# Fitting a nanobody to a helical face of a Polaribacter protein

The surface this nanobody covered was almost entirely helical. One stretch offered mostly polar and charged side chains, while another mixed aromatic rings with glutamates and lysines. It belongs to a PH domain-containing protein from Polaribacter, and the sequence used may represent just one domain.

Target sequence: MQVNIEQTENQIIQKRSLKEVNRWMLDLNEISQECNDIELENLERSNLSKEFSTIVENNRRIQNTLLEYRNVLNNPTECIDLECDLFFYKEHKKYRNLYIEHVDNFKSLKNKMS

Starting nanobody: QVQLQESGGGLVQPGGSLRLSCAASGRTLFIYVMGWFRQAPGKGREFVASIIWDDGSTDYTDSVKGRFTISRDNAKNTMYLQMNNLKPEDTATYYCARGVLVSAARYPRFYTHWGQGTQVTVSS

Computed backbone of the complex, before any changes:
């Protein structure tokens, strides 16, 4: 019965959170590329230039924030107790909701331009 | 590259006031917290105050409530700490910090960027 190398519940949750954040970062990169392809004439014709500008700026800000959050997730020596588990749970849930809302806003914009 | 720069420290008599500033440069974030911490010689960094940048919500350690006020100027990307009725036990190096874990704002280990510090000395 010598030691397995066991992942703590906290380590398992942080690995799942990291995989999710990496997926979000890929999706946000795709949104950035799609935004580069949207023509200004279509935005002006549809009166969507302000909404588009907000989505582009929010996409960039969310990318920057998730990069820093990912760095925290990659540093396991910072979080080894139950209080840390609760903080990460709350924060990750907040970022998931932020990500979902942002993606829905982008999808709504694209629907308005069709 | 994120940089935080404190200013406004100095020597002051008990009962006096100082206003610290923390100018931030670098990438714009969507949700984050900024905080003030202080460190006296031979001690760890102690939470002083924090502000959630998005909604302006503030928090203070008990020993500074009613005397210190944290605030922000979004246009200048600058955080302030107004310190009134200063006491000798407020003597420390004051650091500003930025982090993305807004629910862990009291814990220095969760802040990802730190300034270099500004000295506040309160003495007779």
């Amino acid at each position: 019965m010598q030691v397995n190398i066991e992942q703590t519940e906290n380590q398992i949750i942080q690995k799942r959170s990291l995989k999710e954040v990496n997926r979000w970062m890929l999706d946000l990169n795709e949104i950035s590329q799609e935004c580069n392809d949207i023509e200004l004439e279509n935005l002006e014709r549809s009166n969507l230039s302000k909404e588009f500008s907000t989505i582009v700026e929010n996409n960039r800000r969310i990318q920057n924030t998730l990069l820093e959050y990912r760095n925290v997730l990659n540093n396991p020596t910072e979080c080894i107790d139950l209080e840390c588990d609760l903080f990460f749970y709350k924060e990750h849930k907040k970022y998931r909701n932020l990500y979902i809302e942002h993606v829905d806003n982008f999808k709504s914009l694209k629907n308005k331009m069709s | 590259q994120v940089q935080l720069q404190e200013s406004g420290g100095g020597l002051v008599q008990p009962g006096g006031s100082l206003r610290l500033s923390c100018a931030a440069s670098g990438r714009t974030l969507f949700i984050y917290v900024m905080g003030w911490f202080r460190q006296a010689p031979g001690k760890g960094r102690e939470f002083v105050a924090s502000i959630i940048w998005d909604d302006g919500s503030t928090d203070y350690t008990d020993s500074v409530k009613g005397r210190f006020t944290i605030s922000r100027d979004n246009a200048k990307n600058t955080m302030y700490l107004q310190m009134n009725n200063l006491k000798p036990e407020d003597t420390a190096t004051y650091y500003c910090a930025r982090g993305v874990l807004v629910s862990a704002a009291r814990y220095p280990r969760f802040y990802t960027h730190w300034g270099q510090g500004t000295q506040v000395t309160v003495s007779s």

Residues are numbered sequentially along each chain, with no antibody numbering scheme. All structures and binding outcomes here were computed, and none was tested experimentally.

The starting nanobody used two of its three binding loops. CDR1 lay along the target's Asn58 to Glu68 and reached Lys94 and Leu98, while CDR3 covered the target from Glu68 to Tyr95. A script chose the swaps, always applying them to the best design so far, called the baseline.

## 1. Phe30 to Ile, Ile52 to Val, Ser103 to His

By the model's reckoning, this variant was a stronger binder than the starting design. In CDR1, Ile30 kept the backbone hydrogen bond to the target's Thr65 and the packing against Arg61, Ile62 and Leu98, trading contact with Asn58 for packing on Thr65. In CDR3, His103 preserved serine's hydrogen bonds to the target's Glu91, and its larger ring also rested against Lys90 and Glu91. Position 52, in CDR2, had no lasting contact either way. No swap could be credited alone, and all three entered the baseline.

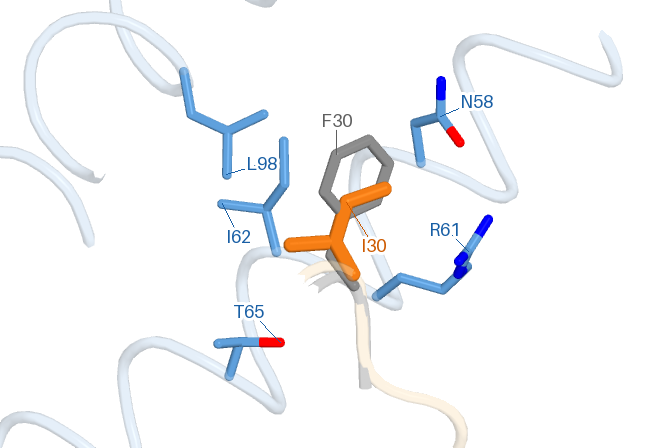
Phe30 to Ile near the target's Arg61, Ile62, Thr65 and Leu98, with the old side chain gray, the new one orange and target residues blue. These views use one predicted model apiece and draw its polar contacts as dashes; the text counts only contacts that most of the models share.

## 2. Leu29 to Gln, Ile31 to Gln, Ala104 to Asn

Predicted affinity for this variant was far lower than the baseline's, and the model could not place it reliably. In CDR1, Leu29 had lain against the target's Asn64, Thr65 and Glu68, and Ile31 against Lys94, Tyr95 and Leu98. In CDR3, Ala104 had touched the target's Phe87. Polar amides may have suited one or more of these packing sites poorly.

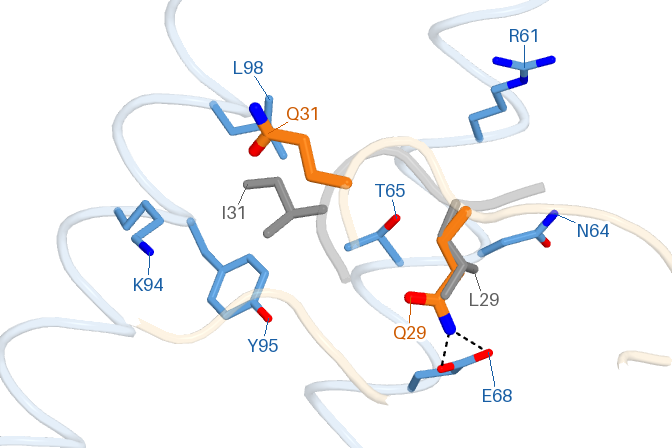
Leu29 to Gln and Ile31 to Gln, with the target's Asn64, Thr65, Glu68, Lys94 and Leu98.

## 3. Phe110 to Tyr

Per the model, Phe110 to Tyr probably impaired recognition of the target severely. This CDR3 ring had nestled against the target's Phe87 and Phe88, and the variant had no dependable docking position. Tyrosine adds only a hydroxyl, so the aromatic patch may have lacked room or a hydrogen-bonding partner for it.

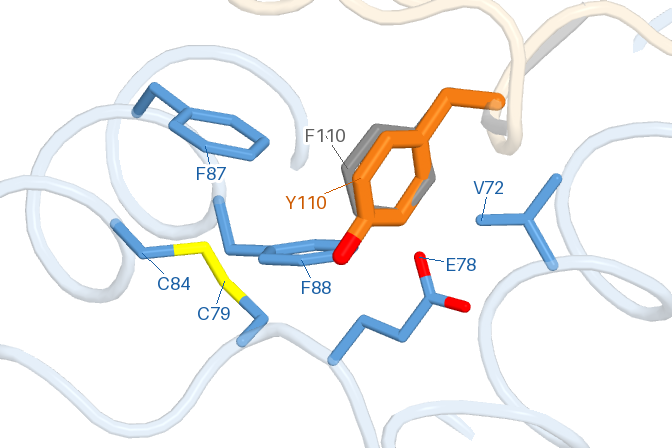
Phe110 to Tyr, laid onto the earlier design's pose, near the target's Cys84, Phe87 and Phe88.

## 4. Tyr111 to Met

The Tyr111 to Met variant was, by the model's reckoning, about as good a binder as the baseline. Neither side chain kept up contact with the target, which probably explains the tolerance at this CDR3 position. The baseline retained tyrosine.

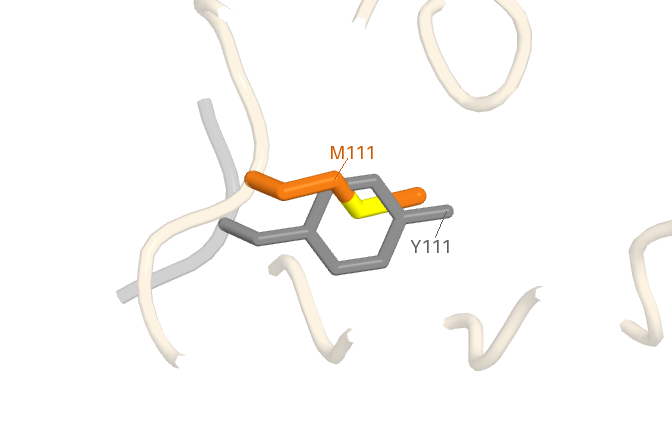
Tyr111 to Met, with no target residue close enough to be drawn.

## 5. Thr28 to Asn, Leu29 to Gln, Val102 to Lys

This combination had far lower predicted affinity than the baseline and no convincing bound arrangement. In CDR1, Thr28 had touched the target's Arg61 and made a backbone hydrogen bond to Asn64. In CDR3, Val102's backbone had bonded to the target's Glu91. Glutamine at the binder's position 29 was shared with variant 2, making it a suspect, though again it had company.

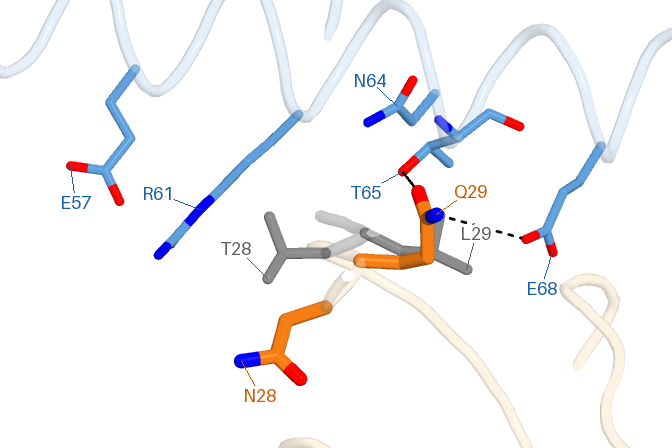
Thr28 to Asn and Leu29 to Gln beside the target's Arg61, Asn64, Thr65 and Glu68.

## 6. Leu29 to Ala

The model suggested that Leu29 to Ala badly weakened recognition. Leucine had packed along the target's Asn64, Thr65 and Glu68, with a backbone hydrogen bond to Arg61. With alanine, no reliable complex emerged. Since alanine has the same backbone groups, the missing side-chain bulk was the likely cause.

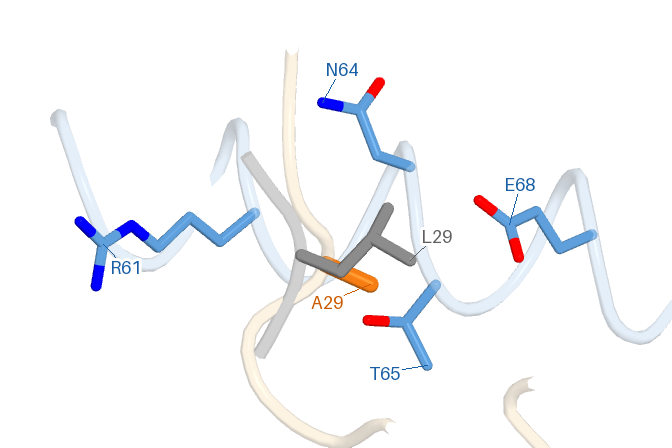
Leu29 to Ala beside the target's Arg61, Asn64, Thr65 and Glu68.

## 7. Leu101 to Ile, Thr112 to Asn, His113 to Thr

As modelled, this CDR3 variant was a much weaker binder than the baseline, and its placement was uncertain. Leu101 had sat among the target's Tyr69, Val72, Phe88 and Glu91. Thr112 had hydrogen-bonded to the target's Glu68, which His113 only grazed. Isoleucine branches closer to the backbone and may have fitted poorly, but the other swaps could also have been responsible.

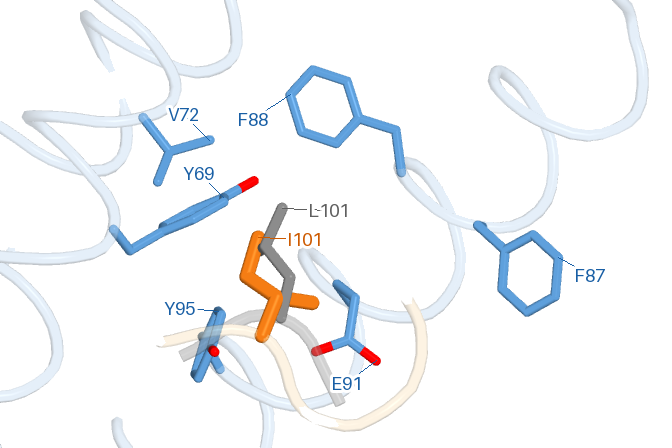
Leu101 to Ile among the target's Tyr69, Val72, Phe88 and Glu91.

## 8. Leu29 to Phe

With Leu29 to Phe, computed affinity was lower than the baseline's. Phenylalanine kept leucine's contacts with the target's Arg61, Asn64, Thr65 and Glu68, and the binder's His113 even gained a hydrogen bond to Glu68. The contacts did not explain the decline, though a flat ring may have matched the helix less closely.

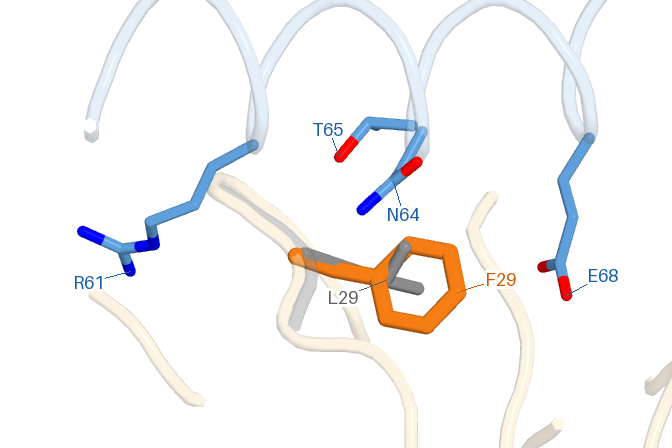
Leu29 to Phe against the target's Arg61, Asn64, Thr65 and Glu68.

## 9. Leu29 to Gln, Ile31 to Gly, Phe110 to Trp

Per the model, these swaps probably did serious harm to recognition, leaving no trustworthy pose. Glycine removed the side chain that had met the target's Lys94, Tyr95 and Leu98, and tryptophan enlarged the ring facing its Phe87 and Phe88. The binder's positions 29 and 110 had each already proved sensitive alone, so several causes were plausible.

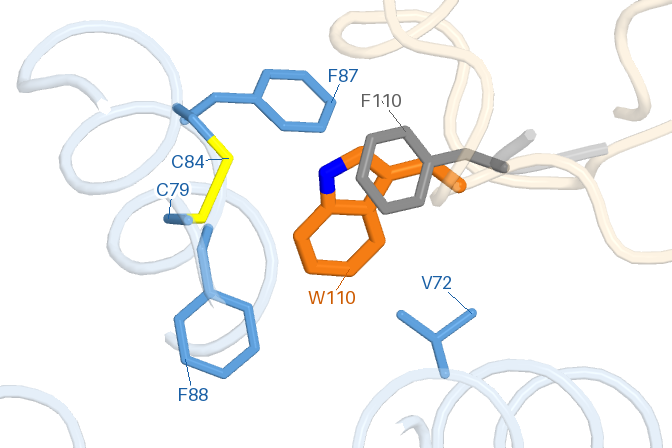
Phe110 to Trp near the target's Cys84, Phe87 and Phe88.

## 10. Leu101 to Met

By the model's reckoning, Leu101 to Met made a stronger binder than the baseline. Methionine touched the same target residues, Tyr69, Val72, Phe88 and Glu91, while the binder's Thr28 lost contact with Arg61. The contacts alone did not account for the gain, but a flexible, unbranched chain may have settled more comfortably between the aromatic rings. Met101 joined the baseline.

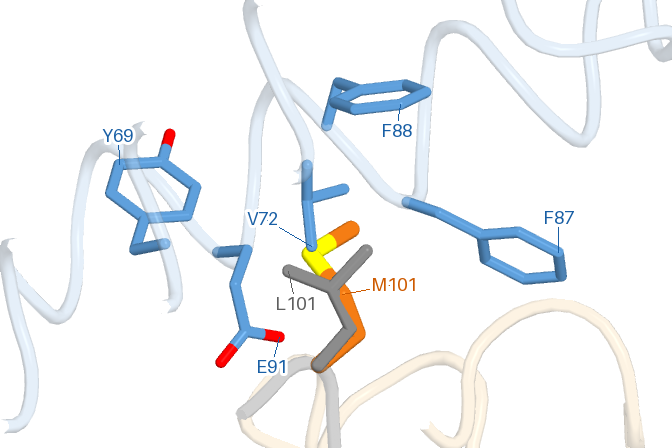
Leu101 to Met among the target's Tyr69, Val72, Phe88 and Glu91.

## 11. Arg27 to Ile, Val100 to Tyr, His103 to Tyr

Expected affinity for this variant fell far below the baseline's, with no credible docking. Arg27, in CDR1, had leaned on the target's Asn64. In CDR3, Val100 had packed against the target's Glu68 and Tyr69 with a backbone hydrogen bond to Tyr95, and His103 had bonded to Glu91. Replacing a compact valine with tyrosine could have crowded the interface, although that swap was not isolated.

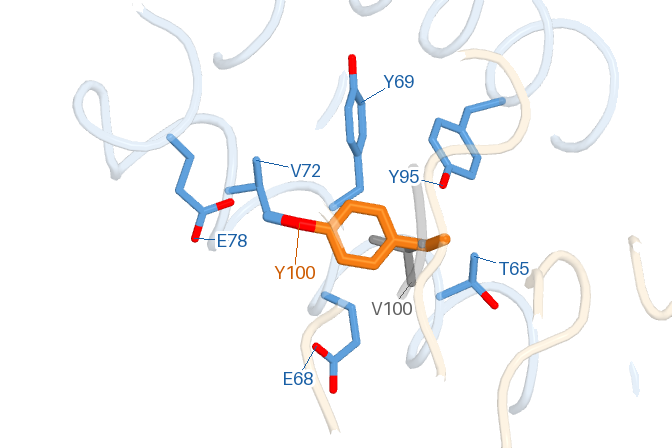
Val100 to Tyr near the target's Glu68, Tyr69 and Tyr95.

## 12. Ala104 to Trp, Tyr107 to Trp, Phe110 to Trp

The model indicated that these tryptophans greatly impaired recognition, and it found no secure pose. All three original CDR3 residues had touched the target's Phe87, and Tyr107 had also hydrogen-bonded to Glu83. So many large rings around one patch probably overfilled it.

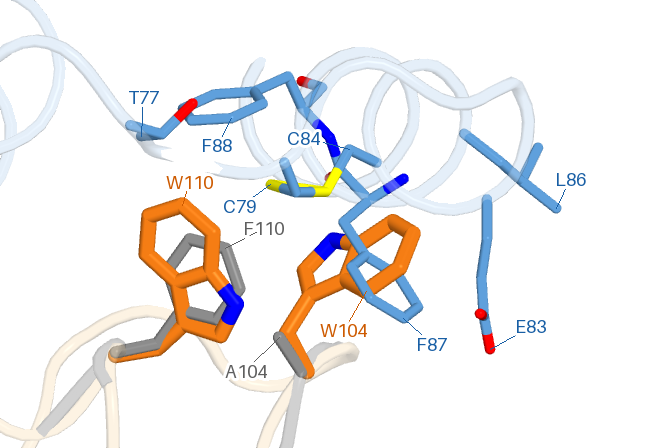
Ala104 to Trp and Phe110 to Trp, laid onto the earlier design's pose, near the target's Glu83, Phe87 and Phe88.

## 13. Leu29 to Asp

The Leu29 to Asp variant was modelled as a weaker binder than the baseline. Aspartate exchanged leucine's packing for a salt bridge to the target's Arg60 and a hydrogen bond to Asn64. The binder's Asp54 also paired with the target's Arg61, but Thr28 lost its backbone bond to Asn64, and Ile30 shifted from Asn58 and Arg61 toward Asn64. The new polar links apparently could not make up for the disturbed CDR1 packing.

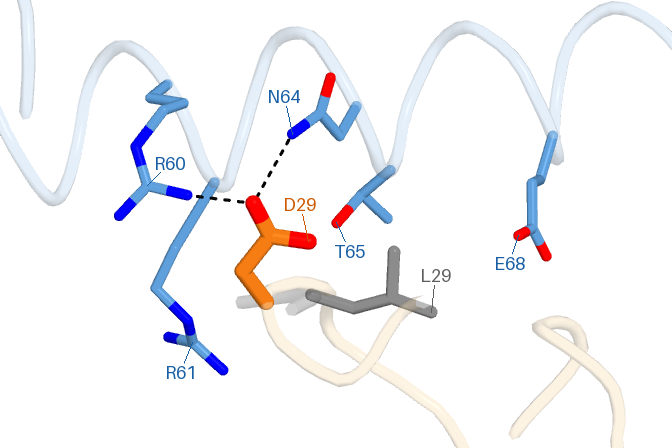
Leu29 to Asp with the target's Arg60, Arg61, Asn64 and Glu68.

## 14. Ile31 to Glu

For Ile31 to Glu, predicted affinity was similar to the baseline's. Glutamate still packed against the target's Lys94 and Leu98 and added a backbone hydrogen bond to Lys94. Elsewhere, the binder's Val100 gained contact with the target's Thr65, while Ile30 lost Asn58. Glutamate's carbon stem probably supplied enough packing, with its charge tolerable beside a lysine. The baseline kept isoleucine.

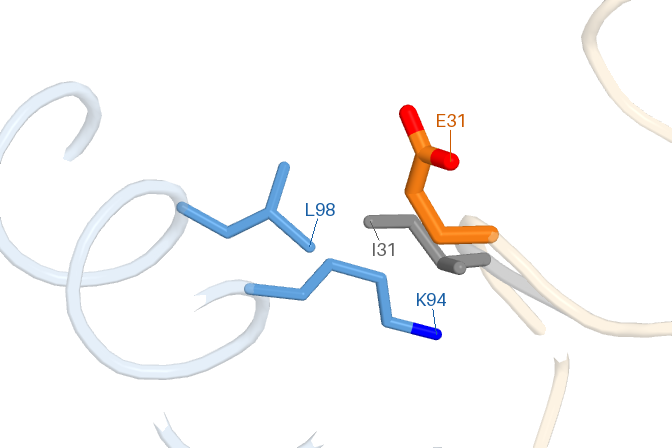
Ile31 to Glu beside the target's Lys94 and Leu98.

## 15. Arg27 to Trp

Per the model, Arg27 to Trp probably left recognition intact. Both side chains rested on the target's Asn64, suggesting that this end of CDR1 needed no positive charge and had room for a large ring. The swap was not carried forward.

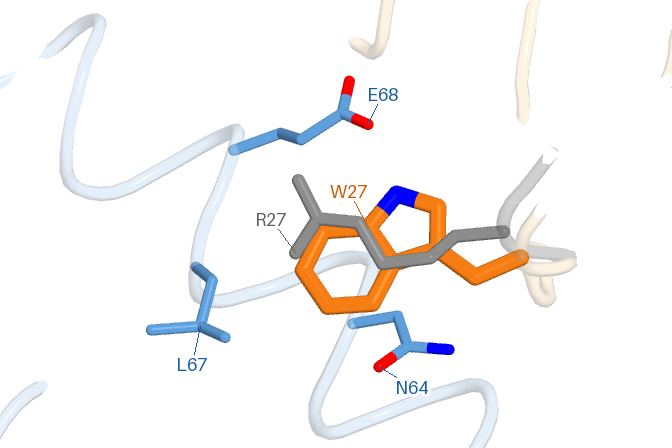
Arg27 to Trp near the target's Asn64, Leu67 and Glu68.

## 16. Ile30 to Tyr, Met101 to Leu, Val102 to Thr

By the model's reckoning, this variant bound about as well as the baseline. Tyr30 kept most of isoleucine's contacts, though it and Leu29 no longer packed on the target's Thr65. Leu101 had the same neighbours as methionine, and Thr102 added side-chain hydrogen bonds to the target's Glu91 and Lys94. Since leucine had been the less favored residue at 101, gains and losses may have cancelled. The baseline stayed unchanged.

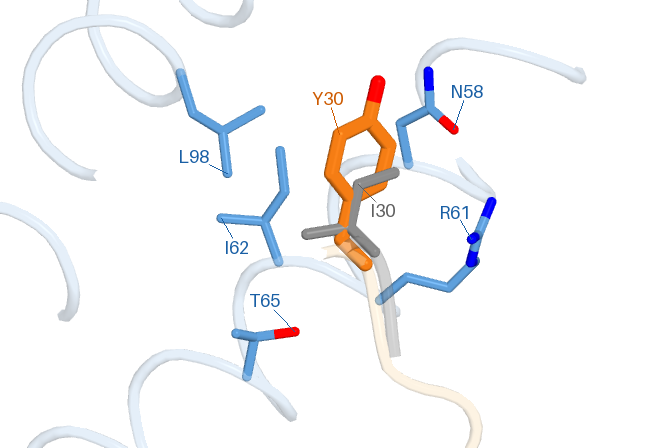
Ile30 to Tyr among the target's Asn58, Arg61, Ile62, Thr65 and Leu98.

## 17. Leu29 to Ser

Computed affinity with Leu29 to Ser was far lower than the baseline's. Serine kept the backbone bond to the target's Arg61 and both touched and hydrogen-bonded to Thr65, but it no longer packed against Asn64 or Glu68. The binder's Thr112 also lost its hydrogen bond to Glu68. Like alanine, serine was probably too small for this site.

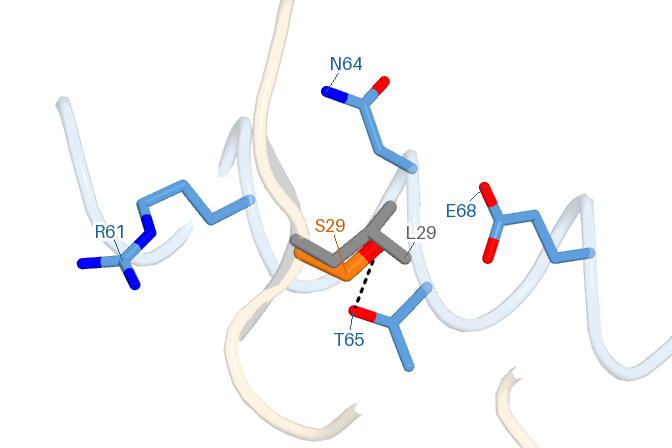
Leu29 to Ser beside the target's Arg61, Asn64, Thr65 and Glu68.

## 18. Leu29 to Tyr, Val100 to Tyr, Thr112 to Tyr

According to the model, these swaps probably weakened recognition sharply, and no well-defined complex resulted. All three original residues had contacted the target's Glu68, Leu29 and Val100 by packing and Thr112 through a hydrogen bond. Bulky tyrosines converging there may have clashed, though their separate effects were unresolved.

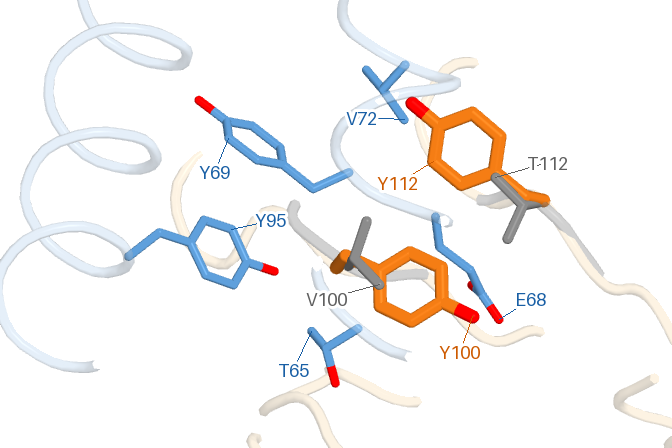
Val100 to Tyr and Thr112 to Tyr, laid onto the earlier design's pose, near the target's Thr65, Glu68 and Tyr69.

## 19. Val102 to Thr

By the model's reckoning, the Val102 to Thr variant was a stronger binder than the baseline. Valine had made a backbone hydrogen bond to the target's Glu91 and packed against Lys94. Threonine kept that bond and added side-chain hydrogen bonds to both residues, while the binder's His103 gained packing on Glu91. A hydroxyl in a valine-sized side chain probably suited these charged neighbours, a benefit that the other swaps in variant 16 may have masked. Thr102 was kept.

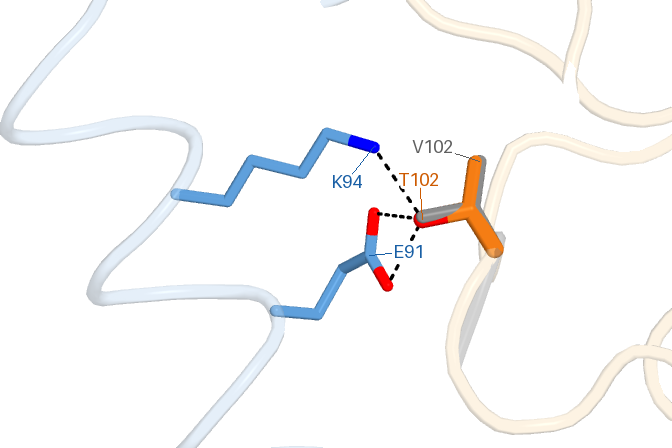
Val102 to Thr beside the target's Glu91 and Lys94.

## The resulting design

The best design combined Phe30 to Ile, Ile52 to Val, Leu101 to Met, Val102 to Thr and Ser103 to His. It was predicted to bind far better than the starting nanobody, with a confidently modelled interface.

Final nanobody: QVQLQESGGGLVQPGGSLRLSCAASGRTLIIYVMGWFRQAPGKGREFVASIVWDDGSTDYTDSVKGRFTISRDNAKNTMYLQMNNLKPEDTATYYCARGVMTHAARYPRFYTHWGQGTQVTVSS

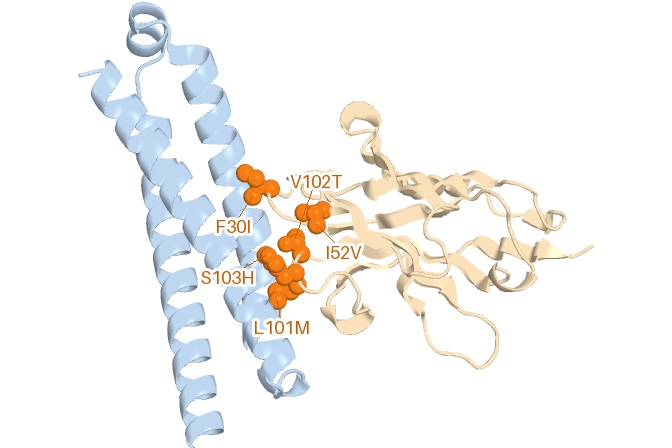
The whole final complex, with the target pale blue, the binder pale orange and side chains that differ from the start as orange spheres.

## What this target wants from a binder

In CDR1, the predictions favored leucine at position 29, lying across the target's Asn64, Thr65 and Glu68. Smaller, acidic and aromatic replacements all fared worse. Ile30 packed beside the target's Ile62 and Leu98, although its benefit was never isolated. The binder's positions 27 and 31 were more forgiving, accepting tryptophan and glutamate respectively.

In CDR3, the predictions favored flexible, nonpolar methionine at 101 against the target's Tyr69, Val72 and Phe88, and a plain phenylalanine at 110 beside Phe88. The target's charged Glu91 and Lys94 suited small, polar threonine at 102, with His103 also bonding to Glu91. The binder's Arg98 salt bridge to Glu68, compact Val100 and Tyr107 hydrogen bond to Glu83 appeared in both the starting and final designs, but were never tested alone.

The predictions argued against trading Leu29's packing for polar bonds, adding a hydroxyl to Phe110, or loading several bulky rings around the target's Glu68 or Phe87. They favored modest changes that preserved the existing fit, with hydrogen bonds added where packing could stay largely undisturbed.